# Designing a minibinder against an Oscillospiraceae transcriptional repressor

The target is a transcriptional repressor from an Oscillospiraceae bacterium.

Target sequence: MKQKRNTFQRKTVFETVGELLGHPTANQVYLKAREKCPNISRGTVYRNLNVLSDDKRINRIKVPGIVRYDSKLEPHYHFICTACHEVSDVPIPYQSQLNDRLAKDTGFKVNLHRTVFEGICEKCREE

Starting binder: MSKMEKKLKEVKKLRKQLKKEIKDFAEEYLKEYGPDDEDFEKIFKRYKKDLTEEYKYKMKRAMQ

The two are predicted to dock like this:
């Protein structure tokens, strides 16, 4: 019984991250997940976000401020607006040649790089 | 109340909220999963770190 409930709760959390537009916070995932699992706790949502992230089924977005989650697994870049604090995907393709250049120059094994652009989004520039 | 006094009061409020959320998380988690849960220490340490960074960001904004 408890094991079946945990499996359903994890599936619900996983689906919720994928259903939310943008890059949800743990609290946003919690509020949405309650629509399918009214009794799910904040702790259970957070636990399952950690399990899913550790298993590489979702990503934790490393940006200043509140931790965000992302169902897109392919390497890509993010933008954070310093005025409204929204996080967006960036249309610039992942630049794997930077990894290759660093590896060539240093002999390091380079697995990944991360970039977060900071600035003012189009909406906030017009206000 | 001065503009600076309001900002400092908000920061104090945020610190109290942070402590309460950390305590509530641990109590609720252990009630649900039991005191012997093998994942508690790892999950709680990460929760504290994430929530502390969130509140540091909120406090920085309140002082601006």
């Amino acid at each position: 019984m408890k094991q079946k409930r945990n499996t359903f709760q994890r599936k619900t959390v996983f689906e919720t991250v994928g259903e939310l537009l943008g890059h949800p916070t743990a609290n946003q995932v919690y509020l949405k997940a309650r629509e399918k699992c009214p009794n799910i706790s904040r702790g259970t949502v957070y636990r399952n976000l950690n399990v899913l992230s550790d298993d590489k089924r979702i990503n934790r977005i490393k940006v200043p401020g509140i931790v965000r989650y992302d169902s897109k697994l392919e390497p890509h870049y993010h933008f954070i607006c310093t005025a409204c604090h929204e996080v967006s995907d960036v249309p610039i393709p992942y630049q794997s040649q930077l990894n290759d250049r660093l590896a060539k120059d240093t002999g390091f094994k380079v697995n990944l790089h991360r970039t977060v652009f900071e600035g003012i989004c189009e909406k906030c520039r017009e206000e | 109340m001065s503009k600076m006094e309001k900002k400092l009061k908000e920061v104090k409020k945020l610190r109290k909220q942070l402590k309460k959320e950390i305590k509530d998380f641990a109590e609720e988690y252990l009630k649900e999963y039991g005191p012997d849960d093998e994942d508690f220490e790892k999950i709680f340490k990460r929760y504290k770190k994430d929530l502390t960074e969130e509140y540091k960001y909120k406090m920085k904004r309140a002082m601006q």

Every structure and binding effect described here is computed, and none is measured.

## Contacts around target Tyr46 and Arg47

Q: Binder Phe25, in helix 1, rests on target Gly43 and Tyr46, while Asp39, in helix 2, forms a salt bridge with target Arg47. With Phe25 to Leu and Asp39 to Ile, is binding predicted to match, exceed or fall short of the starting design's?

A: It falls far short, and the starting design remains the incumbent. The model cannot place this candidate with confidence. Losing an aromatic surface, a charge pair or both may be responsible.

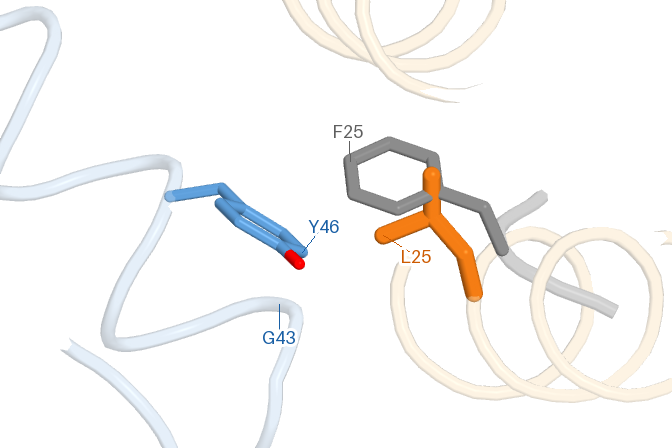
Phe25 to Leu near target Gly43 and Tyr46, with the old side chain gray, the new one orange and target residues blue. Throughout, dashed lines are the polar contacts of just the one model drawn; some don't hold up in repeat predictions, and the text doesn't count them.

## The fringe of the interface

Q: Binder Glu53 and Lys56, in helix 2, make no lasting target contact. After Glu53 to Asp and Lys56 to Glu, does the modelled binder attach better?

A: No, about as before, so the incumbent stays. Asp53 pairs with target Lys62 and Glu56 stays free. An exposed salt bridge may add little because water already satisfies both charges.

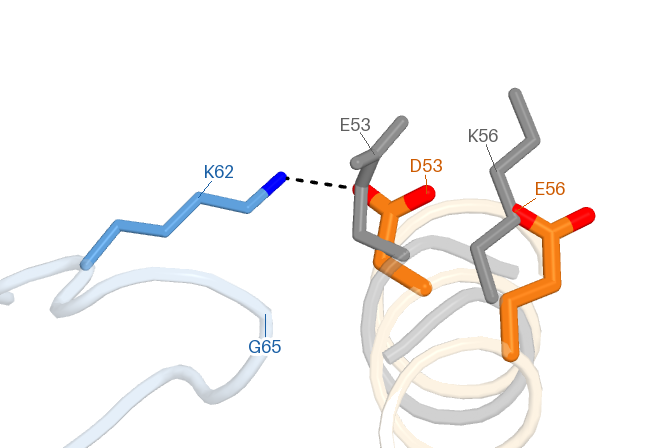
Glu53 to Asp and Lys56 to Glu, with target Lys62 and Gly65.

Q: Binder Lys49, on the same helix, also lacks a steady partner. Is Lys49 to Glu likely to harm predicted binding?

A: No, it is likely neutral, and is not kept. Glu49 finds no partner either. Binder Arg46 comes near the like-charged target Arg60, and binder Tyr47 loses its backbone hydrogen bond with target Tyr46, at no evident cost.

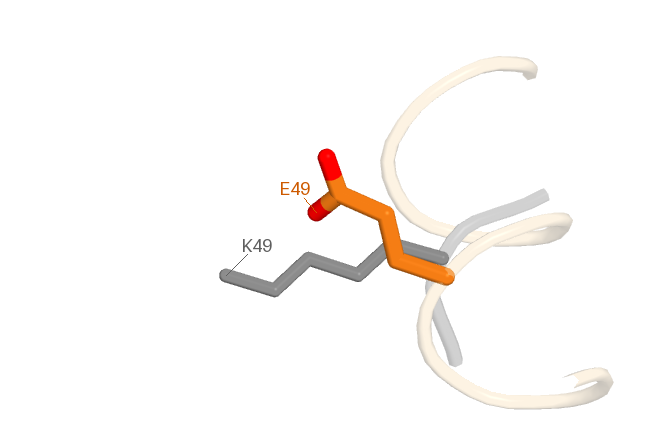
Lys49 to Glu, with no target residue close enough to draw.

Q: Binder Asp37, in the loop between the helices, forms a salt bridge with target Arg47. With Asp37 to Ser, should we expect improvement?

A: No, expect no meaningful change, and Asp37 stays. Ser37 gives up the bridge, while binder Tyr29 gains packing on target Gly43. Binder Asp39 probably suffices to balance the arginine's charge.

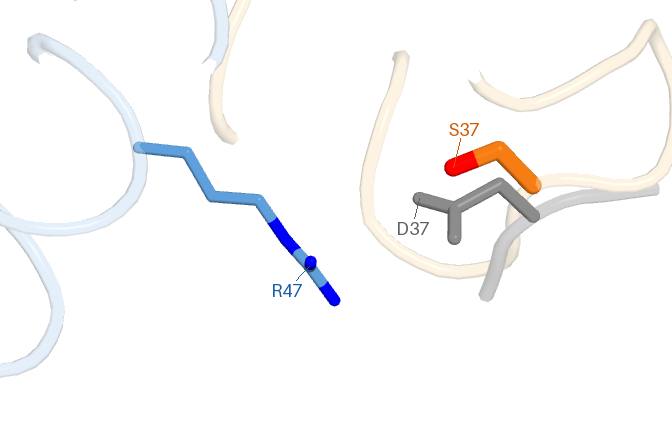
Asp37 to Ser, with target Arg47.

## The face presented to the target helix

Q: In binder helix 2, Lys42 pairs with target Asp54, and Ile43 lies against target Tyr46 and Arg47. Binder Arg46 hydrogen-bonds with target Tyr46 and Asn50 and also pairs with Asp54. Are Lys42 to Ile, Ile43 to Trp and Arg46 to Asn expected to increase affinity?

A: No, a decrease is expected, and the incumbent holds. Trp43 extends its packing to target Asn50, and Asn46 still meets target Tyr46, but both bridges to Asp54 vanish. That loss or the tryptophan's bulk could explain the decline.

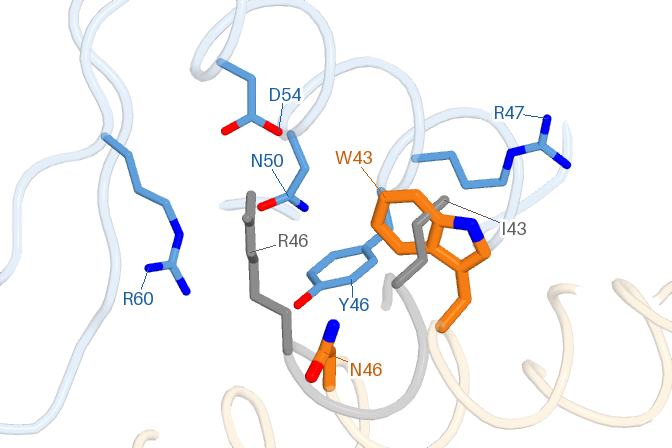
Ile43 to Trp and Arg46 to Asn, with target Tyr46, Arg47, Asn50, Asp54 and Arg60.

Q: In helix 1, binder Glu32 hydrogen-bonds to target Ser41 and Thr44, and Tyr33 bonds to Thr44 while leaning on Arg47. In helix 2, binder Tyr47 packs and bonds with target Tyr46. Do Glu32 to Lys, Tyr33 to Ser and Tyr47 to Phe weaken or strengthen the predicted association?

A: They weaken it greatly and are dropped. Lys32 only grazes target Asn39 and Ser41, Ser33 scarcely reaches target Arg47, and Phe47 keeps only the packing. The lost hydrogen bonds to target Ser41 and Thr44 are a plausible cause.

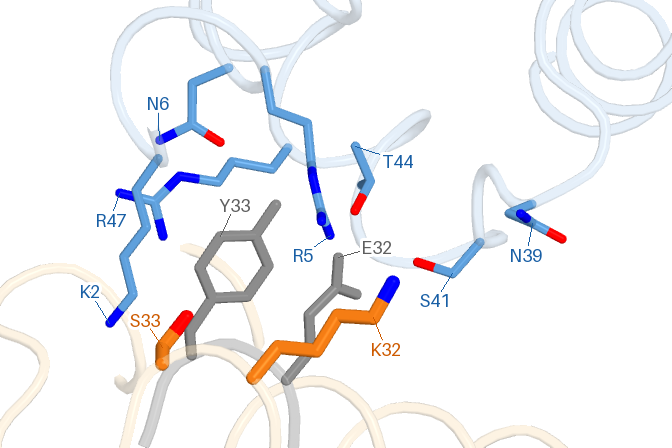
Glu32 to Lys and Tyr33 to Ser, with target residues including Ser41, Thr44 and Arg47.

Q: Binder Phe25 covers target Gly43 and Tyr46. With Phe25 to Tyr alone, does predicted binding match, exceed or fall short of the incumbent's?

A: It falls far short, so Phe25 stays. Tyr25 covers the same residues. The backbone bond between binder Tyr47 and target Tyr46 disappears, but that was tolerated before, so the contacts do not explain the drop. Perhaps the added hydroxyl fits poorly in a snug, nonpolar spot.

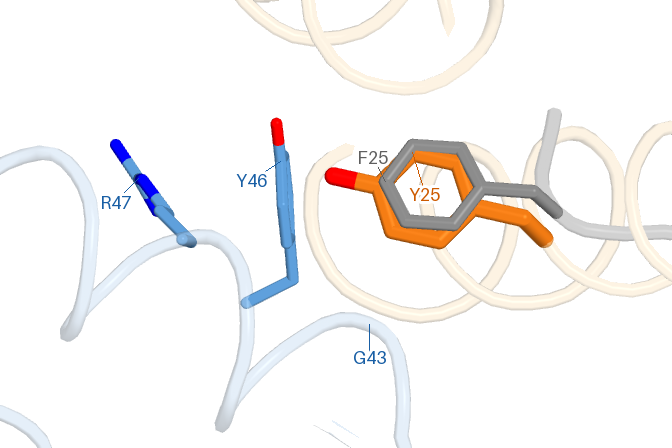
Phe25 to Tyr, with target Gly43, Tyr46 and Arg47.

Q: Binder Tyr29, a helical turn along, packs against target Arg47 and hydrogen-bonds to it. After Tyr29 to Trp, does the modelled binder attach better?

A: Yes, it attaches better and becomes the incumbent. Trp29 loses the hydrogen bond but spans target Gly43 and Arg47. Glycine has no side chain, so it plausibly leaves room for a broad ring against the helix.

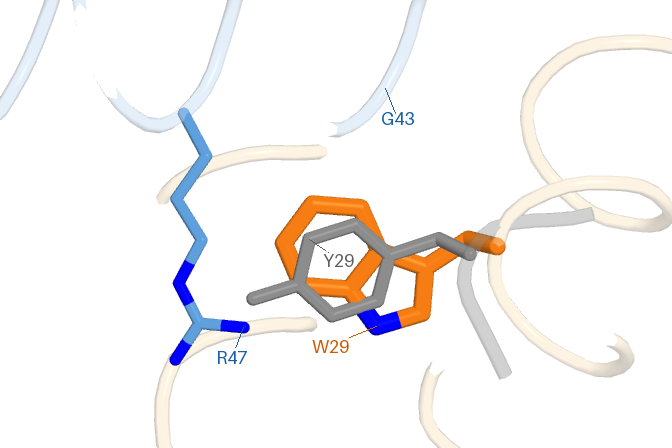
Tyr29 to Trp, with target Gly43 and Arg47.

## The patch at target Gly65 and His85

Q: Binder Asp37 pairs with target Arg47. Binder Tyr57, late in helix 2, lies over target Pro64, Gly65 and His85 and hydrogen-bonds to that histidine. Are Asp37 to Glu and Tyr57 to His likely to harm predicted binding?

A: No, they are likely neutral, and neither is adopted here. The longer Glu37 bridges to target Lys2 as well as Arg47, while His57 touches only Gly65 and binder Trp29 slips off Gly43. Gains and losses may cancel.

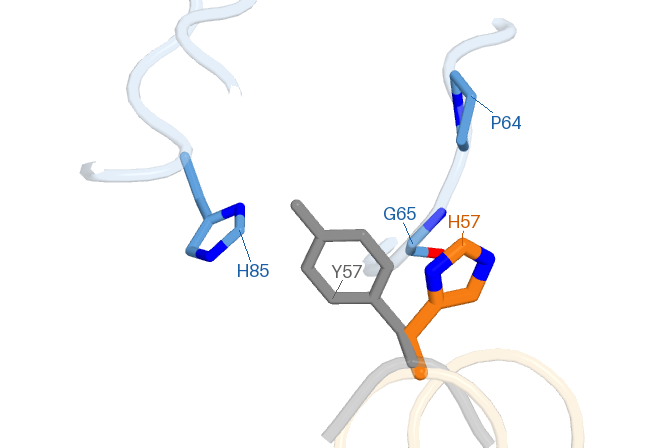
Tyr57 to His, with target Pro64, Gly65 and His85.

Q: Binder Glu32 bonds to target Ser41 and Thr44, and Tyr57 covers target Pro64, Gly65 and His85. With Glu32 to Lys and Tyr57 to Ser, should we expect improvement?

A: No, expect a steep decline, leaving the incumbent in place. Lys32 merely brushes the target, and Ser57 reaches only Gly65. Both candidates with Lys32 fare badly, which suggests that the target's hydroxyls need an acceptor there, although neither isolates that swap.

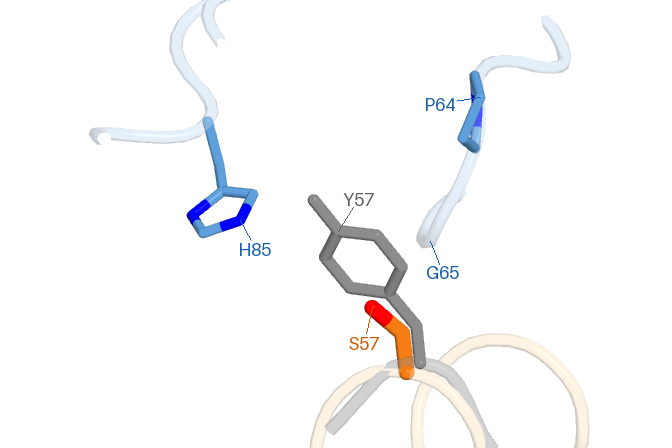
Tyr57 to Ser, with target Pro64, Gly65 and His85.

## The residues flanking target Arg47

Q: Binder Asp37 and Asp39 both form salt bridges with target Arg47. Are Asp37 to Trp and Asp39 to Ser expected to increase affinity?

A: No, a large decrease is expected, and both aspartates stay. Neither new residue holds the target, and binder Lys42 loses its bridge to target Asp54. Since Asp37 alone was dispensable, the arginine probably needs at least one acid nearby, though the bulky tryptophan may also hurt.

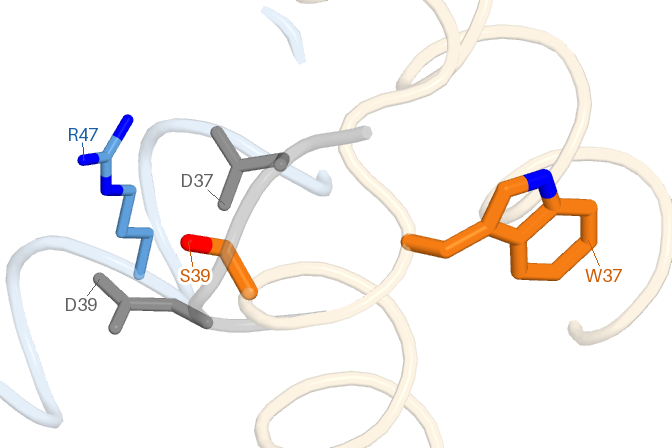
Asp39 to Ser and Asp37 to Trp, with target Arg47.

Q: Binder Ile43 sits against target Tyr46 and Arg47. Does Ile43 to Val weaken or strengthen the predicted association?

A: It does neither, and the incumbent is unchanged. Valine, one carbon smaller, reaches both residues, so that carbon seems unnecessary in this setting.

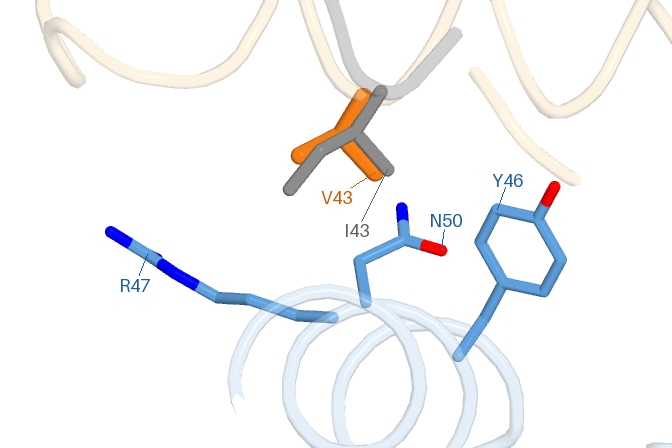
Ile43 to Val, with target Tyr46, Arg47 and Asn50.

## Helix 2 and its neighbours around target Tyr46

Q: Binder Lys42 pairs with target Asp54. Binder Asp50 hydrogen-bonds to target Tyr46, pairs with Arg60 and touches Val67. With Lys42 to Ser and Asp50 to Tyr, does predicted binding match, exceed or fall short of the incumbent's?

A: It falls far short and is set aside. No reliable bound arrangement emerges. A large ring may not fit where the compact aspartate sits, but the loss of Lys42 could contribute.

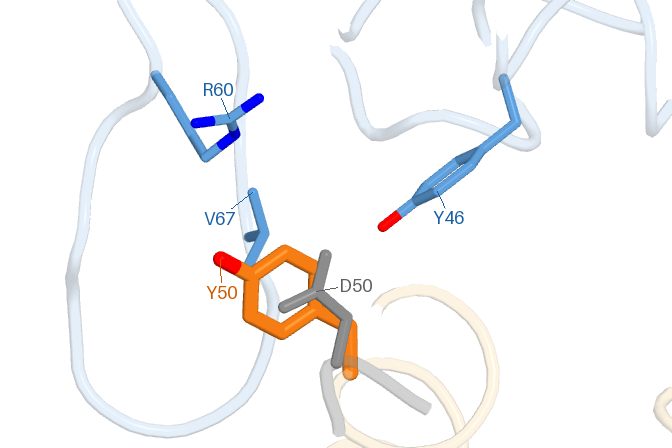
Asp50 to Tyr, with target Tyr46, Arg60 and Val67.

Q: Binder Trp29 covers target Gly43 and Arg47, Ile43 touches target Tyr46 and Arg47, and binder Arg46 bonds with target Tyr46, Asn50 and Asp54. After Trp29 to Tyr, Ile43 to Val and Arg46 to Ser, does the modelled binder attach better?

A: No, about as before, so the incumbent stays. Tyr29 touches only target Gly43, and Val43 only Arg47. Ser46 hydrogen-bonds to target Tyr46 and Asn50, suggesting that a small polar residue can do much of the arginine's work.

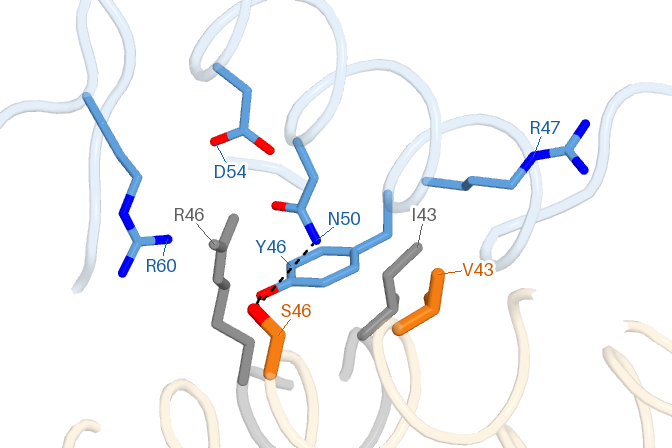
Arg46 to Ser and Ile43 to Val, with target Tyr46, Arg47, Asn50, Asp54 and Arg60.

Q: Binder Trp29 and Arg46 hold those same contacts, and Tyr57 covers target Pro64, Gly65 and His85. Are Trp29 to Tyr, Arg46 to Ser and Tyr57 to His likely to harm predicted binding?

A: No, they are likely beneficial, and all three enter the new incumbent. Tyr29 touches target Gly43 and bonds to Arg47, Ser46 nestles against target Tyr46, and His57 meets His85. Binder Asp50 gains packing on target Tyr46 and Ile66, while Phe25 trades Tyr46 for Arg42. The smaller residues may let helix 2 settle differently, but no single swap can take the credit.

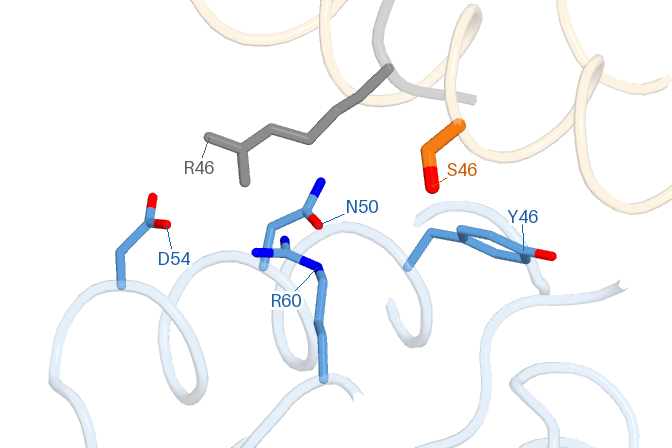
Arg46 to Ser, with target Tyr46, Asn50, Asp54 and Arg60.

Q: Binder Tyr33 engages target Thr44 and Arg47, and Lys42 pairs with target Asp54. Binder Asp50 bonds to target Tyr46 and the Val67 backbone and touches Ile66. With Tyr33 to His, Lys42 to Leu and Asp50 to Gly, should we expect improvement?

A: No, expect a severe decline, and the incumbent stands. The model finds no convincing placement. Three polar anchors change together, and glycine may also loosen the helix, so the cause cannot be narrowed down.

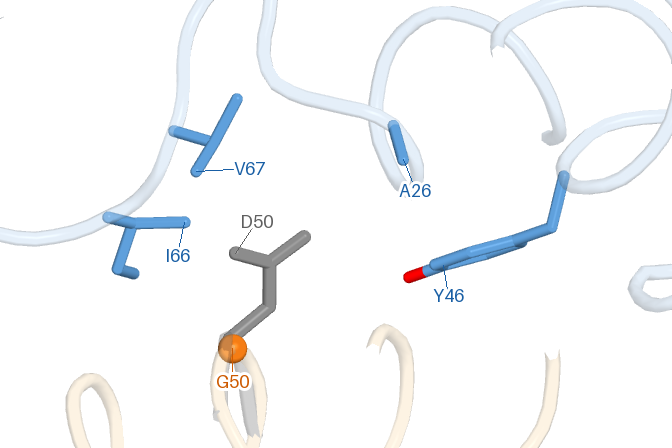
Asp50 to Gly, with target Ala26, Tyr46, Ile66 and Val67.

Q: Binder Ile43 now touches only target Arg47. Is Ile43 to Val expected to increase affinity in this setting?

A: No, a decrease is expected, so Ile43 stays. Val43 still meets Arg47, but binder Ser46 and Asp50 lose packing on target Tyr46, even as Phe25 returns to it and Ser46 bonds with it. The swap was neutral earlier, so its effect apparently depends on its neighbours.

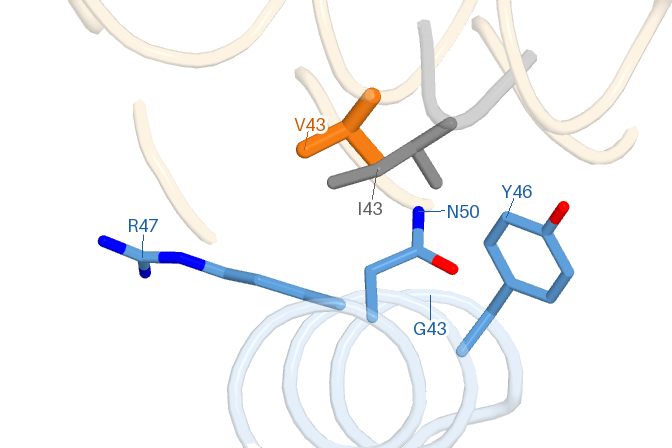
Ile43 to Val, with target Gly43, Tyr46, Arg47 and Asn50.

Q: Binder Ile43 touches target Arg47, while neighbouring Phe44 has no steady target contact. Do Ile43 to Val and Phe44 to Leu weaken or strengthen the predicted association?

A: They strengthen it, and both are kept. Val43 reaches target Tyr46 and Arg47. Binder Phe25 regains Tyr46, Ser46 bonds to target Asn50, and Lys49 meets target Val67. Valine alone was worse, so Leu44 makes the difference here. It stays clear of the target and presumably acts through the binder's internal packing.

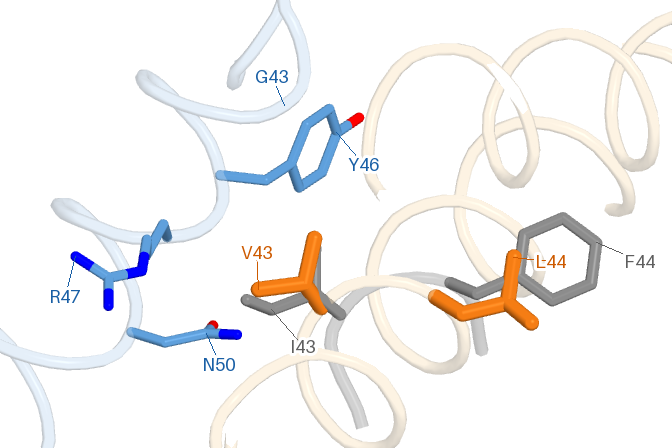
Ile43 to Val and Phe44 to Leu, with target Gly43, Tyr46, Arg47 and Asn50.

## What the target wants

That candidate is the best overall, with a confidently modelled interface and far better predicted binding than the start. It carries Ile43 to Val, Phe44 to Leu, Arg46 to Ser and Tyr57 to His.

Final binder: MSKMEKKLKEVKKLRKQLKKEIKDFAEEYLKEYGPDDEDFEKVLKSYKKDLTEEYKHKMKRAMQ

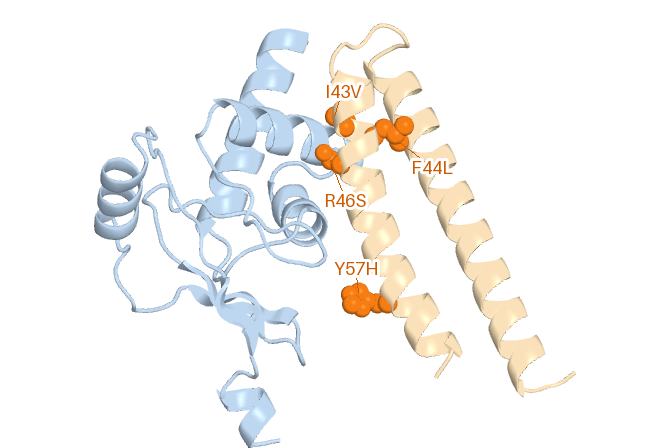
The final complex, with the target pale blue, the binder pale orange and side chains that differ from the start as orange spheres.

The predictions favor aromatic cover over target Gly43, Tyr46 and Arg47, from Phe at binder position 25, Tyr or Trp at 29, and Tyr at 33 and 47. Around that core they favor polar anchors: binder Glu32 for target Ser41 and Thr44, an acid at 39 backed by one at 37 for Arg47, Lys42 for Asp54, and Asp50 for Tyr46 and the Val67 backbone. Most of this evidence comes from combined swaps.

In helix 2 they favor a compact combination of Val43, Leu44 and Ser46. Binder position 57 accepts Tyr or His, and His57 is not a steady contact in the final model. Extra salt bridges at the fringe bring no evident gain. The predictions argue against Tyr at 25 and, less directly, against Lys at 32, removing both acids beside target Arg47, or replacing Lys42 and Asp50 together.